Mutating an antibody against arsenate reductase

The target was arsenate reductase, a small enzyme that reduces arsenate to arsenite. Its sequence was: MSDVTIYHNPRCSKSRETLELLRSRGVEPTVVEYLKTPPGAAELSAILAKLGKAPRDITRAKEAAEAGIAKDLDGVALITALSAHPAAIERPIVVKGDRARVGRPPESVLDLL

The binder was an antibody Fv, a paired heavy-chain and light-chain variable domain, which started as: VH: EVQLVESGGGLVRPGRSLRLSCTVSGFTLSDYKMSWVRQAPGKGLEWISFINTKVMNYTKEYAASVKGRFTISRDDSKNIAYLQMNSLKTEDTAVYYCTRGGLHDDGRSSNNYMDVWGQGTTVTVSS VL: DIQMTQSPSSLSASVGDRVTITCRTSQDIEEDLAWYQQKPGKAPKLLIFDADTLHTGVPSRFSGSGSGTVFTLTISSLQPEDFAAYYCQQSNNPPWTFGQGTRLEIK

Here is the predicted structure of the unmutated complex.
């Protein structure tokens, strides 16, 4: 198992491009299809800490609105809502050890390598 | 200012080859995906190929209609992209546009939609 | 390949009209859809990317919406310069296919 994990949506072009980029650099990440296996609130909190970001920073505004997530929701309540509505989570997220990056643009994950 | 200028079009007989060039100015070619799109007379747009950036290992894609016959390439140091067209057919008759991929929100990565287009160069394949 | 079907294929409208053009895709492409305008004898110009984001310099009377398999381009009040052909294009999975186009003509 590689020490790199990608939270992946195979229908998302940026997510596919990021995975291809990692593989082209000799990295075979553990692939988590987060829409099928949503990260729990604790896991998502850990990811956010590694990203150095607030939960709103990884919230897809349209998908959150469609899920009924209030625009002013924040903190643990927002983390819990994202875990319950994983379509609202920005993707892909790449984690290596105690660091993470959102693959938007895909090239930003190269900072982890 | 941003410009893309295609050249190399002309009249050729079926089975022959042509090389199209796309000379760019006003931006750093190496930061952008580049594509070729064609439009047959009176018809719609057909994307035919792209070439990615160095960071993305210059990966390439081709439409099925041209795969195996056309080769896209780039020379970032000269600010030129190319389309080598071999084994030309009459159905390849079209205006050929060179295009630039748009940048992502952060201004650092290139996307697959096309934000700048050249004026086009005409290729006519006729027996 | 992902097939892109535009409707209508052509329409006639007057200056000041509101028009809507629809693009339907053969598979879910999330929001990876762009709209282009092409005037006779000219190269296309980008209007909208990511389904609903206006390209720099595009007038606010243009708007896009949709996700998944159904997308719309709306012009809220037609101007004389808007009479052109319009194309949708998906960028979800290669090849980056275009719709067949919609010709918007002056009535």
């Amino acid at each position: 198992m590689s020490d790199v994990t990608i939270y992946h949506n195979p229908r998302c072009s940026k997510s596919r491009e990021t995975l291809e980029l990692l593989r082209s650099r000799g990295v075979e990440p553990t692939v988590v299809e987060y829409l099928k296996t949503p990260p729990g609130a604790a896991e998502l909190s850990a990811i956010l800490a590694k990203l150095g970001k607030a939960p709103r920073d990884i919230t897809r505004a349209k998908e959150a609105a469609e899920a009924g997530i209030a625009k002013d929701l924040d903190g643990v309540a927002l983390i819990t809502a994202l875990s319950a509505h994983p379509a609202a989570i920005e993707r892909p997220i790449v984690v290596k050890g105690d660091r993470a990056r959102v693959g938007r643009p895909p090239e930003s994950v190269l900072d982890l390598l | 200012e941003v410009q893309l200028v295609e050249s190399g079009g002309g009249l050729v007989r079926p089975g022959r080859s042509l090389r199209l060039s796309c000379t760019v100015s006003g931006f750093t070619l190496s930061d952008y995906k580049m594509s070729w799109v064609r439009q047959a007379p009176g018809k719609g747009l057909e994307w035919i190929s792209f070439i990615n950036t160095k960071v993305m290992n210059y990966t390439k894609e081709y439409a099925a209609s041209v795969k195996g016959r056309f080769t896209i390439s780039r020379d970032d140091s000269k600010n030129i992209a190319y389309l080598q067209m071999n084994s030309l057919k009459t159905e390849d008759t079209a205006v050929y546009y060179c295009t630039r991929g748009g940048l992502h929100d952060d201004g650092r990565s290139s996307n697959n939609y096309m934000d700048v287009w050249g004026q086009g160069t005409t290729v006519t394949v006729s027996s | 390949d992902i097939q892109m079907t535009q409707s209508p294929s052509s329409l006639s409208a007057s200056v000041g009209d509101r028009v809507t053009i629809t693009c339907r895709t053969s598979q879910d492409i999330e929001e990876d859809l762009a709209w282009y305008q092409q005037k006779p004898g000219k190269a296309p110009k980008l209007l909208i990317f990511d389904a609903d984001t206006l390209h720099t310099g595009v007038p606010s009377r243009f708007s896009g919406s949709g996700s998944g398999t159904v997308f719309t381009l709306t012009i809220s009040s037609l101007q004389p310069e808007d009479f052109a052909a319009y194309y949708c294009q998906q960028s979800n999975n290669p090849p980056w296919t275009f719709g067949q186009g919609t010709r918007l003509e002056i009535k």

The site on the target combined helical stretches, Ser13 to Arg25, Lys62 to Glu63 and Pro106 to Leu110, with loop residues including Asn9, Arg11, Arg60, Arg91, Arg104 and Pro105. Numbering ran sequentially along each chain and followed no antibody scheme. All structures and binding effects came from computer prediction, and none was measured. Each mutant was built from, and compared with, the best design so far, called the reference.

When heavy-chain Met56His and Asn57Trp were introduced, the prediction was looser binding. Both mutations put aromatic rings into CDR-H2, but neither the starting antibody nor the mutant could be placed reliably on the target, so contacts could not explain the result. The starting design remained the reference.

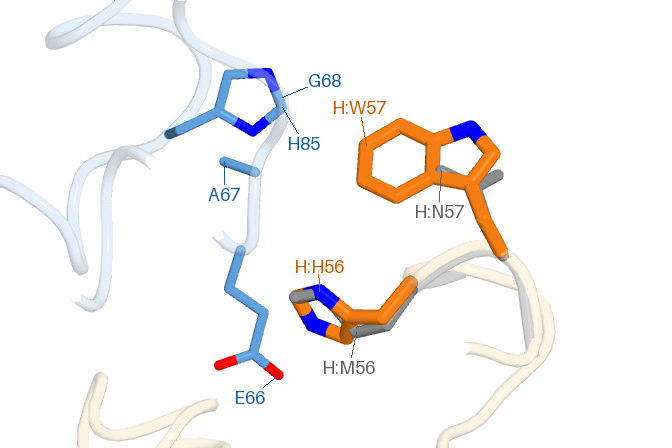
Heavy-chain Met56His and Asn57Trp, with the old binder laid onto the new pose, showing old side chains in gray, new ones in orange and target Glu66, Ala67, Gly68 and His85 in blue. The close-ups each come from a single predicted structure, whose polar contacts are dashed; the text follows the consensus of the predictions, so the two can differ.

For the light-chain Ser91Asn and Asn93Phe mutant, the interface was predicted to bind far better. A credible pose emerged, with light-chain Phe93 in CDR-L3 resting against target Arg16, while light-chain Asn91 made no lasting contact. An aromatic ring can lie along an arginine's flat charged group, which made phenylalanine the likelier contributor, although the mutations were not tested apart. Both were carried into the new reference.

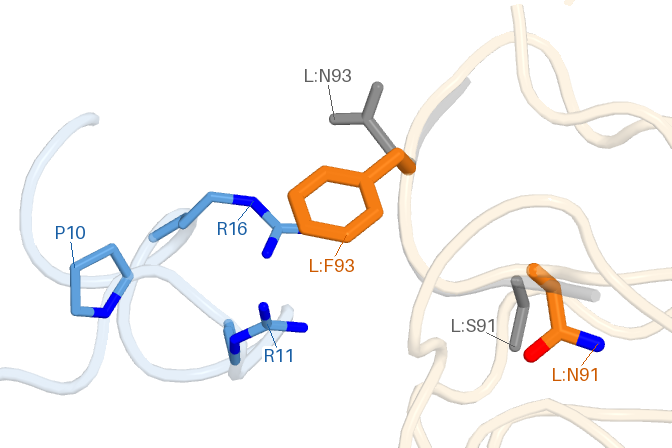
Light-chain Asn93Phe and Ser91Asn with target Pro10, Arg11 and Arg16.

The heavy-chain Gly107Trp and Asn112Lys mutant probably bound about as strongly as the reference, according to the prediction. In CDR-H3, the tryptophan kept glycine's backbone hydrogen bond to target Arg104 and added packing against target Glu90, Val102 and Arg104. The lysine turned a glancing contact with target Glu17 into a salt bridge. Elsewhere, light-chain Asp32 gained a hydrogen bond to target Ser13, and heavy-chain Met56 left target Pro106. The richer contacts brought no clear benefit, and neither mutation was kept.

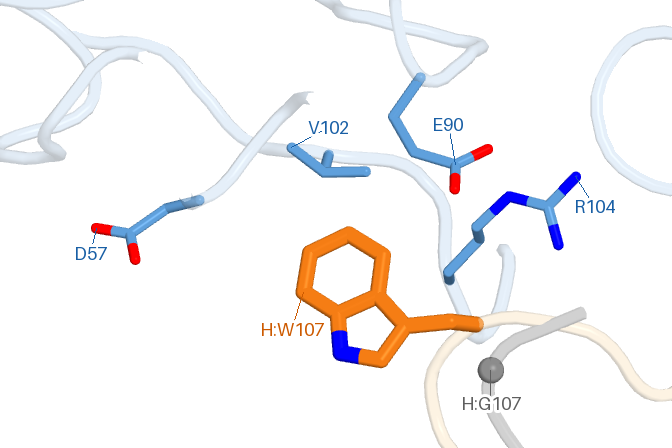
Heavy-chain Gly107Trp with target Asp57, Glu90, Val102 and Arg104.

Introducing heavy-chain Lys33Arg and the light-chain reversion Asn91Ser gave tighter predicted binding. The arginine, in CDR-H1, preserved lysine's salt bridge to target Glu17, perhaps with better geometry from its broader charged group, and the restored serine just grazed target Ser13. Heavy-chain Met56 exchanged target Glu17 for Glu107, light-chain Glu31 gained a salt bridge to target Arg91, and light-chain Asp32 gained a hydrogen bond to target Ser13. Either mutation could have caused this settling, and the mutant became the reference.

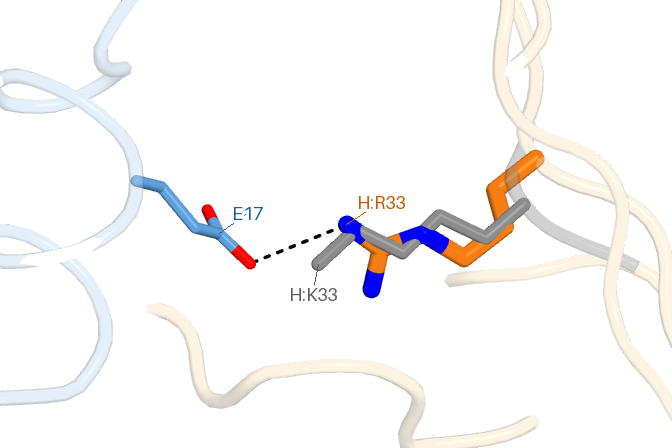
Heavy-chain Lys33Arg with target Glu17.

For the mutant with heavy-chain His104Tyr and light-chain Phe93Ile, the modelled interface bound far worse. In CDR-H3, tyrosine retained histidine's packing against target Lys14 and Pro105, reached target Arg104 and hydrogen-bonded to that lysine, while heavy-chain Asn111 lost its own bond to it. Isoleucine, branched and without a flat face, hardly reached target Arg16. Losing the phenylalanine ring was a plausible cause, though the tyrosine could also have contributed.

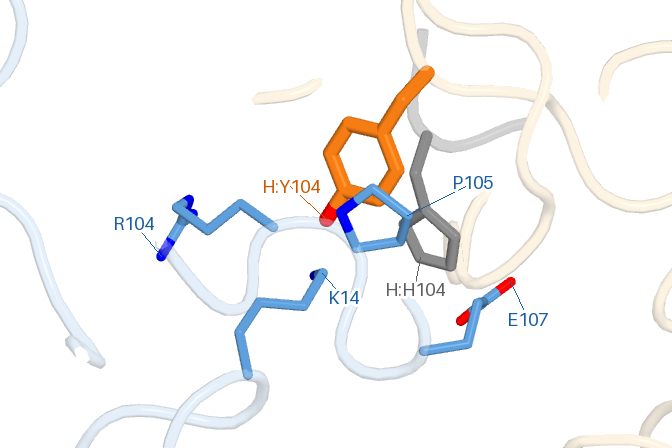
Heavy-chain His104Tyr with target Lys14, Arg104, Pro105 and Glu107.

The mutant pairing heavy-chain Asn57Asp with light-chain Phe93Asn was expected to bind far less strongly. Aspartate kept asparagine's hydrogen bond to target Ser24 and added a salt bridge to target Arg25, which looked favorable. The small, polar light-chain Asn93, however, only brushed target Arg16, so suspicion again fell on the missing ring.

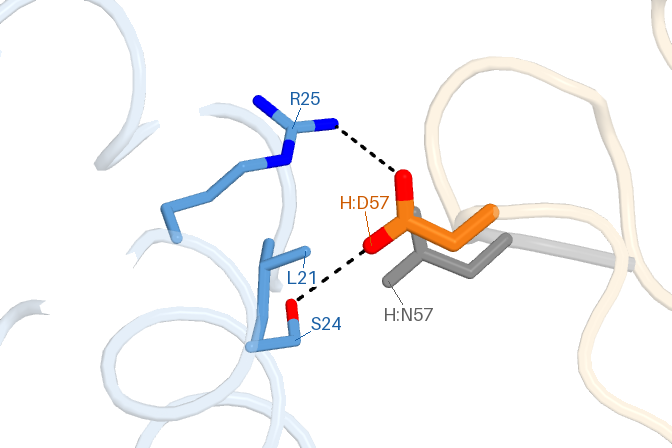
Heavy-chain Asn57Asp with target Leu21, Ser24 and Arg25.

With heavy-chain Ser110Arg and light-chain Asp32Ser introduced, computed binding loosened. The CDR-H3 serine had no consistent partner, whereas arginine made a backbone hydrogen bond to target Lys14, packed against target Pro105 and paired with target Glu107. Light-chain Phe93 also reached target Arg11. Against these gains, the CDR-L1 mutation removed the hydrogen bond to target Ser13, heavy-chain His104 left target Pro105, and heavy-chain Asn111 lost its bond to target Lys14. The new contacts apparently did not repay the lost ones.

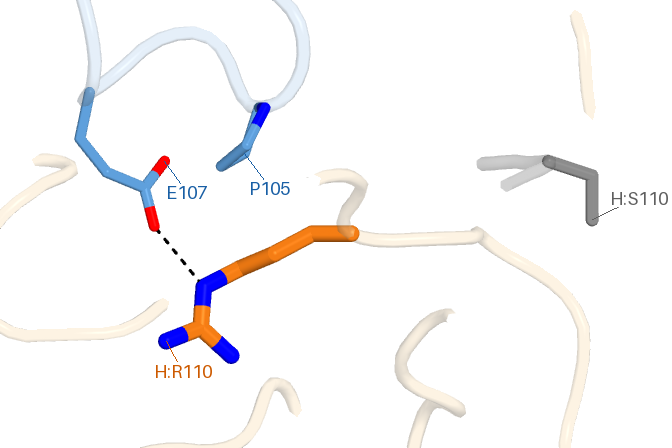
Heavy-chain Ser110Arg with target Pro105 and Glu107, the old binder laid onto the new pose.

For the heavy-chain Asn57Ser and light-chain Glu31Arg mutant, predicted binding was far worse. Serine lost the hydrogen bond to target Ser24. In CDR-L1, the glutamate had formed salt bridges with target Arg60 and Arg91, despite lying near target Glu63. Arginine gave these up and set a positive charge beside target Lys62. Light-chain Glu30 also lost contact with target Asn9 and Arg11, and the light-chain framework residue Gly66 lost its backbone hydrogen bond to target Lys62, consistent with repulsion from this basic patch.

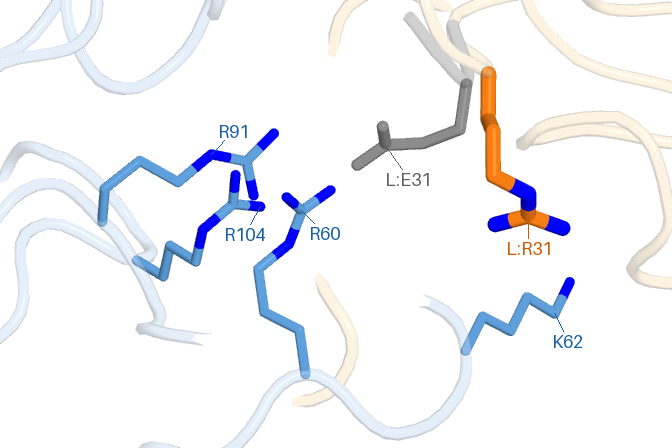
Light-chain Glu31Arg with target Arg60, Lys62, Arg91 and Arg104.

The heavy-chain Asn57Ser and light-chain Glu31Asp mutant probably bound less strongly, as modelled. This time serine kept the bond to target Ser24. Aspartate preserved the negative charge yet no longer engaged target Arg60 or Arg91, suggesting that glutamate's extra carbon was needed for reach. Heavy-chain Asn111 and light-chain Glu30 and Gly66 lost contacts too. The penalty was milder than with arginine, as might be expected when the charge was not reversed.

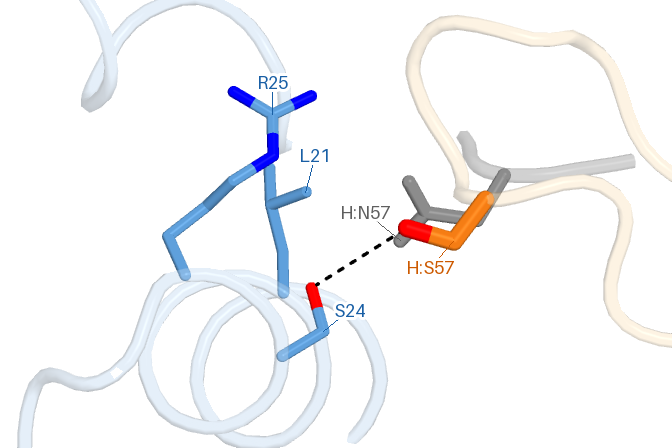
Heavy-chain Asn57Ser with target Leu21, Ser24 and Arg25.

When heavy-chain Asn57Asp and light-chain Glu30Gln were introduced, predicted binding held about steady. Light-chain Glu30, in CDR-L1, had hydrogen-bonded to target Asn9, packed against target Arg11 and formed a salt bridge with target Arg91. Glutamine dropped the first, kept the packing and replaced the bridge with a hydrogen bond, while light-chain Glu31 no longer sat close to target Glu63. The aspartate again paired with target Arg25. Both mutations may have been neutral, or they may have cancelled, and the reference stayed unchanged.

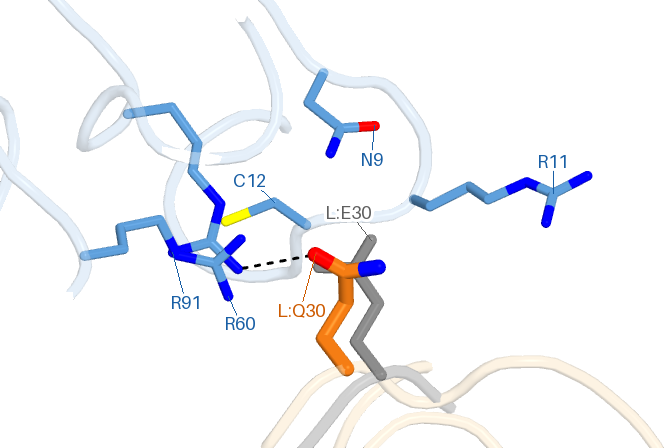
Light-chain Glu30Gln with target Asn9, Arg11, Cys12, Arg60 and Arg91.

For the mutant with heavy-chain His104Phe and light-chain Asp28Tyr, the interface was computed to bind worse. Phenylalanine kept histidine's packing and extended it to target Pro106. In CDR-L1, tyrosine replaced a salt bridge to target Arg11 with packing alone. Light-chain Glu30 gained contact with target Cys12, while light-chain Gly66 lost its bond to target Lys62. Added packing seemed a poor exchange for polar pairing, though neither mutation could be singled out.

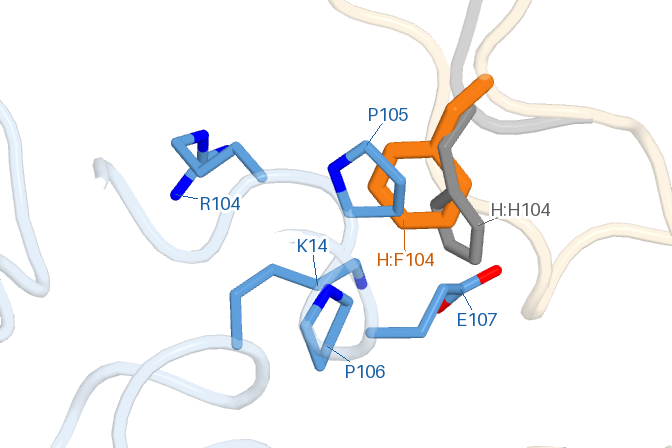
Heavy-chain His104Phe with target Lys14, Arg104, Pro105, Pro106 and Glu107.

The heavy-chain Asn111Arg and light-chain Glu30Pro mutant was predicted to bind far less strongly. The CDR-H3 mutation traded a hydrogen bond to target Lys14 for a salt bridge to target Glu107. Proline, which is uncharged and restricts the backbone, lost glutamate's bond to target Asn9 and only skimmed target Arg11 and Arg91. The losses in either loop could have mattered.

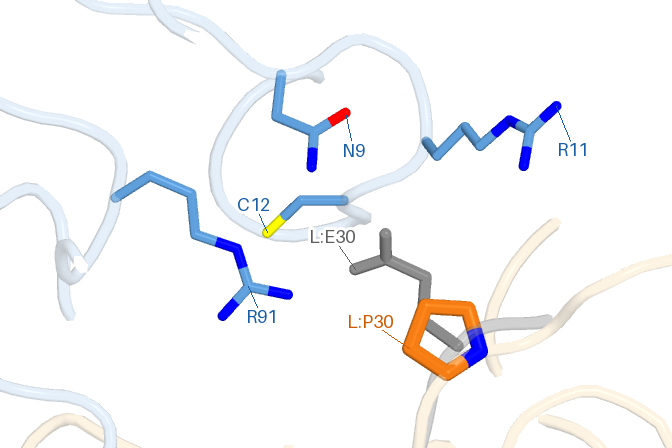
Light-chain Glu30Pro with target Asn9, Arg11, Cys12 and Arg91.

Introducing heavy-chain His104Tyr with light-chain Glu31Arg gave far looser predicted binding. No trustworthy pose remained from which to read new contacts. Each mutation had already appeared in a poorly performing mutant, and reversing the charge that had faced target Arg60 and Arg91 was a reasonable but unproven explanation.

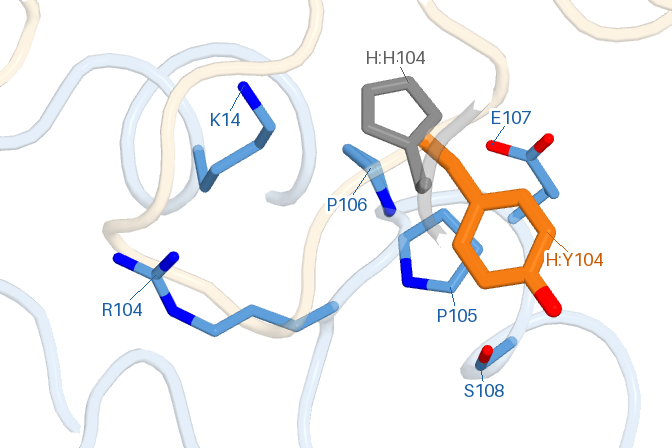
Heavy-chain His104Tyr with target Lys14 and Arg104 to Ser108, the mutant laid onto the reference pose.

For the heavy-chain Arg108Gln and Ser110Thr mutant, the modelled interface bound worse. Neither original CDR-H3 residue had a stable hold on the target. Both replacements lightly touched target Glu107, and threonine also grazed target Lys14. Heavy-chain His104 slipped off target Pro105, while light-chain Glu30 picked up target Cys12. These contacts explained little, and an indirect effect on loop shape was possible.

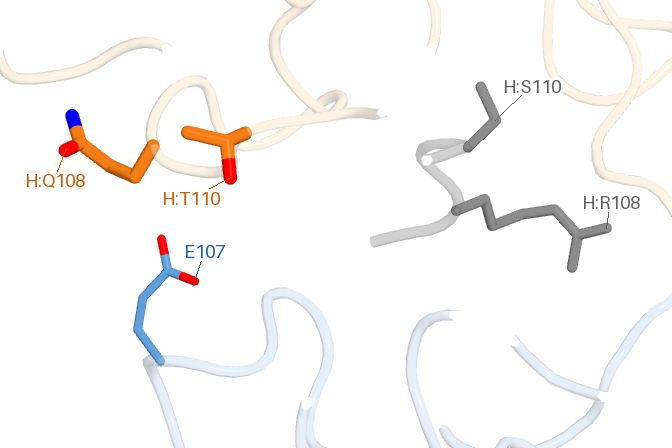
Heavy-chain Arg108Gln and Ser110Thr with target Glu107, the old binder laid onto the new pose.

The heavy-chain Met56Gly and light-chain Glu30Val mutant probably bound far less strongly, by the prediction, and its position on the target became uncertain. Methionine had lain against target Leu21 and Glu107, and glycine had no side chain to fill that space. Valine could not supply glutamate's polar bonds to target Asn9 and Arg91. Weakening both chains' footholds together may have been too much.

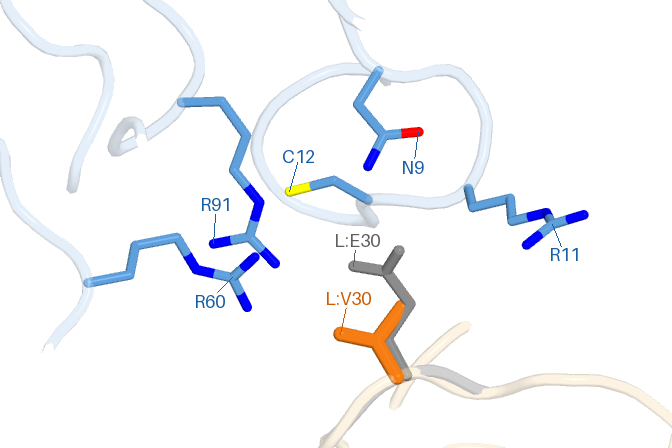
Light-chain Glu30Val with target Asn9, Arg11, Cys12, Arg60 and Arg91, the mutant laid onto the reference pose.

With light-chain Glu31Trp and Phe93Asp introduced, computed binding was far looser, and the pose was again unreliable. The mutations removed both the acid that had paired with target Arg60 and Arg91 and the ring that had covered target Arg16. Aspartate might have seemed a natural partner for that arginine, but there was no sign that it compensated.

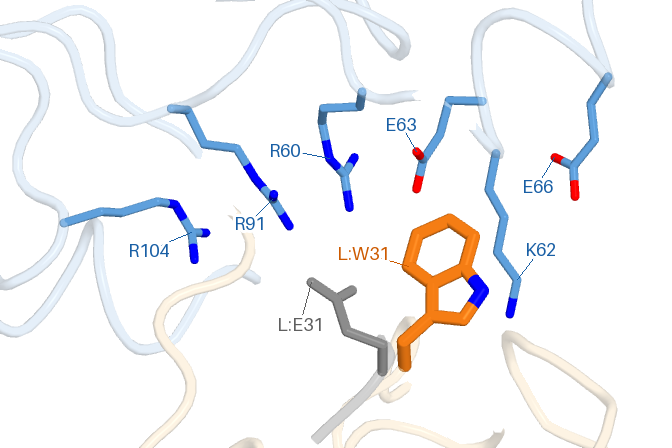
Light-chain Glu31Trp with target Arg60, Lys62, Glu63, Glu66, Arg91 and Arg104.

For the heavy-chain Met56Phe and light-chain Phe93Asn mutant, the interface was predicted to bind far worse. The new heavy-chain phenylalanine met target Leu21 and Glu107 as methionine had, but the asparagine scarcely contacted target Arg16. Hydrogen bonds from heavy-chain Asn57 to target Ser24 and from heavy-chain Asn111 to target Lys14 also vanished. Every mutant that removed light-chain Phe93 had fared far worse, whatever its companion mutation, which pointed to the ring's importance.

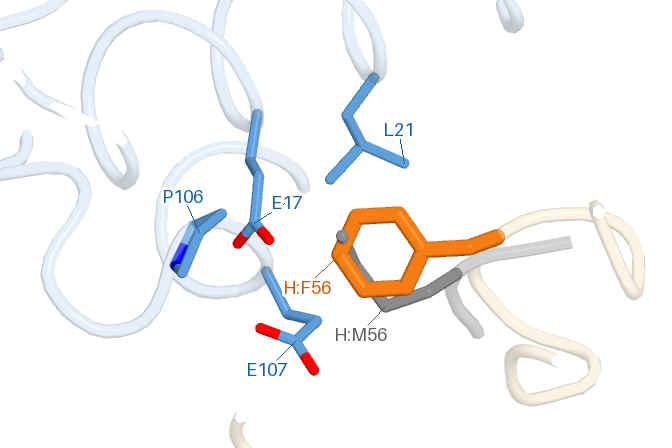
Heavy-chain Met56Phe with target Glu17, Leu21, Pro106 and Glu107.

The best design overall differed from the start only by heavy-chain Lys33Arg and light-chain Asn93Phe. It was predicted to bind far better than the start, with moderate confidence in its interface. Its sequence was: VH: EVQLVESGGGLVRPGRSLRLSCTVSGFTLSDYRMSWVRQAPGKGLEWISFINTKVMNYTKEYAASVKGRFTISRDDSKNIAYLQMNSLKTEDTAVYYCTRGGLHDDGRSSNNYMDVWGQGTTVTVSS VL: DIQMTQSPSSLSASVGDRVTITCRTSQDIEEDLAWYQQKPGKAPKLLIFDADTLHTGVPSRFSGSGSGTVFTLTISSLQPEDFAAYYCQQSNFPPWTFGQGTRLEIK

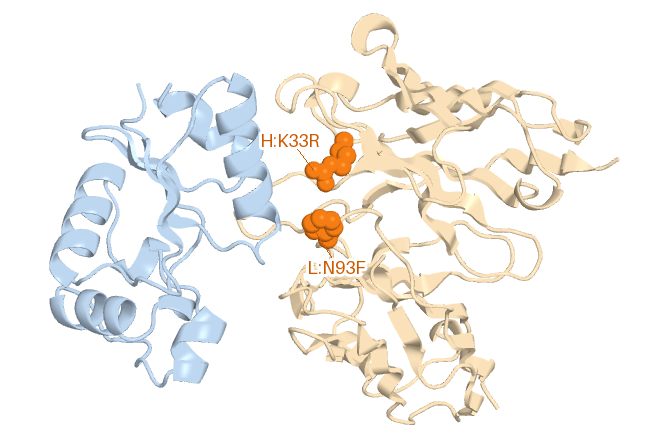
The whole final complex, with the target in pale blue, the binder in pale orange and the side chains of heavy-chain Arg33 and light-chain Phe93 as orange spheres.

Because mutations came in pairs, the lessons for single positions remained inferences. The predictions most consistently favored phenylalanine at light-chain 93, against target Arg16, and an acidic CDR-L1 facing the target's basic loops. That meant a full-length glutamate at light-chain 31 for target Arg60 and Arg91, and glutamate, or perhaps glutamine, at light-chain 30. On thinner evidence, it also meant aspartates at light-chain 28 and 32 for target Arg11 and Ser13. On the heavy chain, the predictions favored Arg33 for target Glu17, Met56 against target Leu21, asparagine or aspartate at 57 for target Ser24, and His104 and Asn111 around target Lys14. They disfavored removing the light-chain ring, shortening or reversing the acid at light-chain 31, placing nonpolar residues at light-chain 30, and enlarging CDR-H3 side chains, which often added contacts but never came with better predicted binding.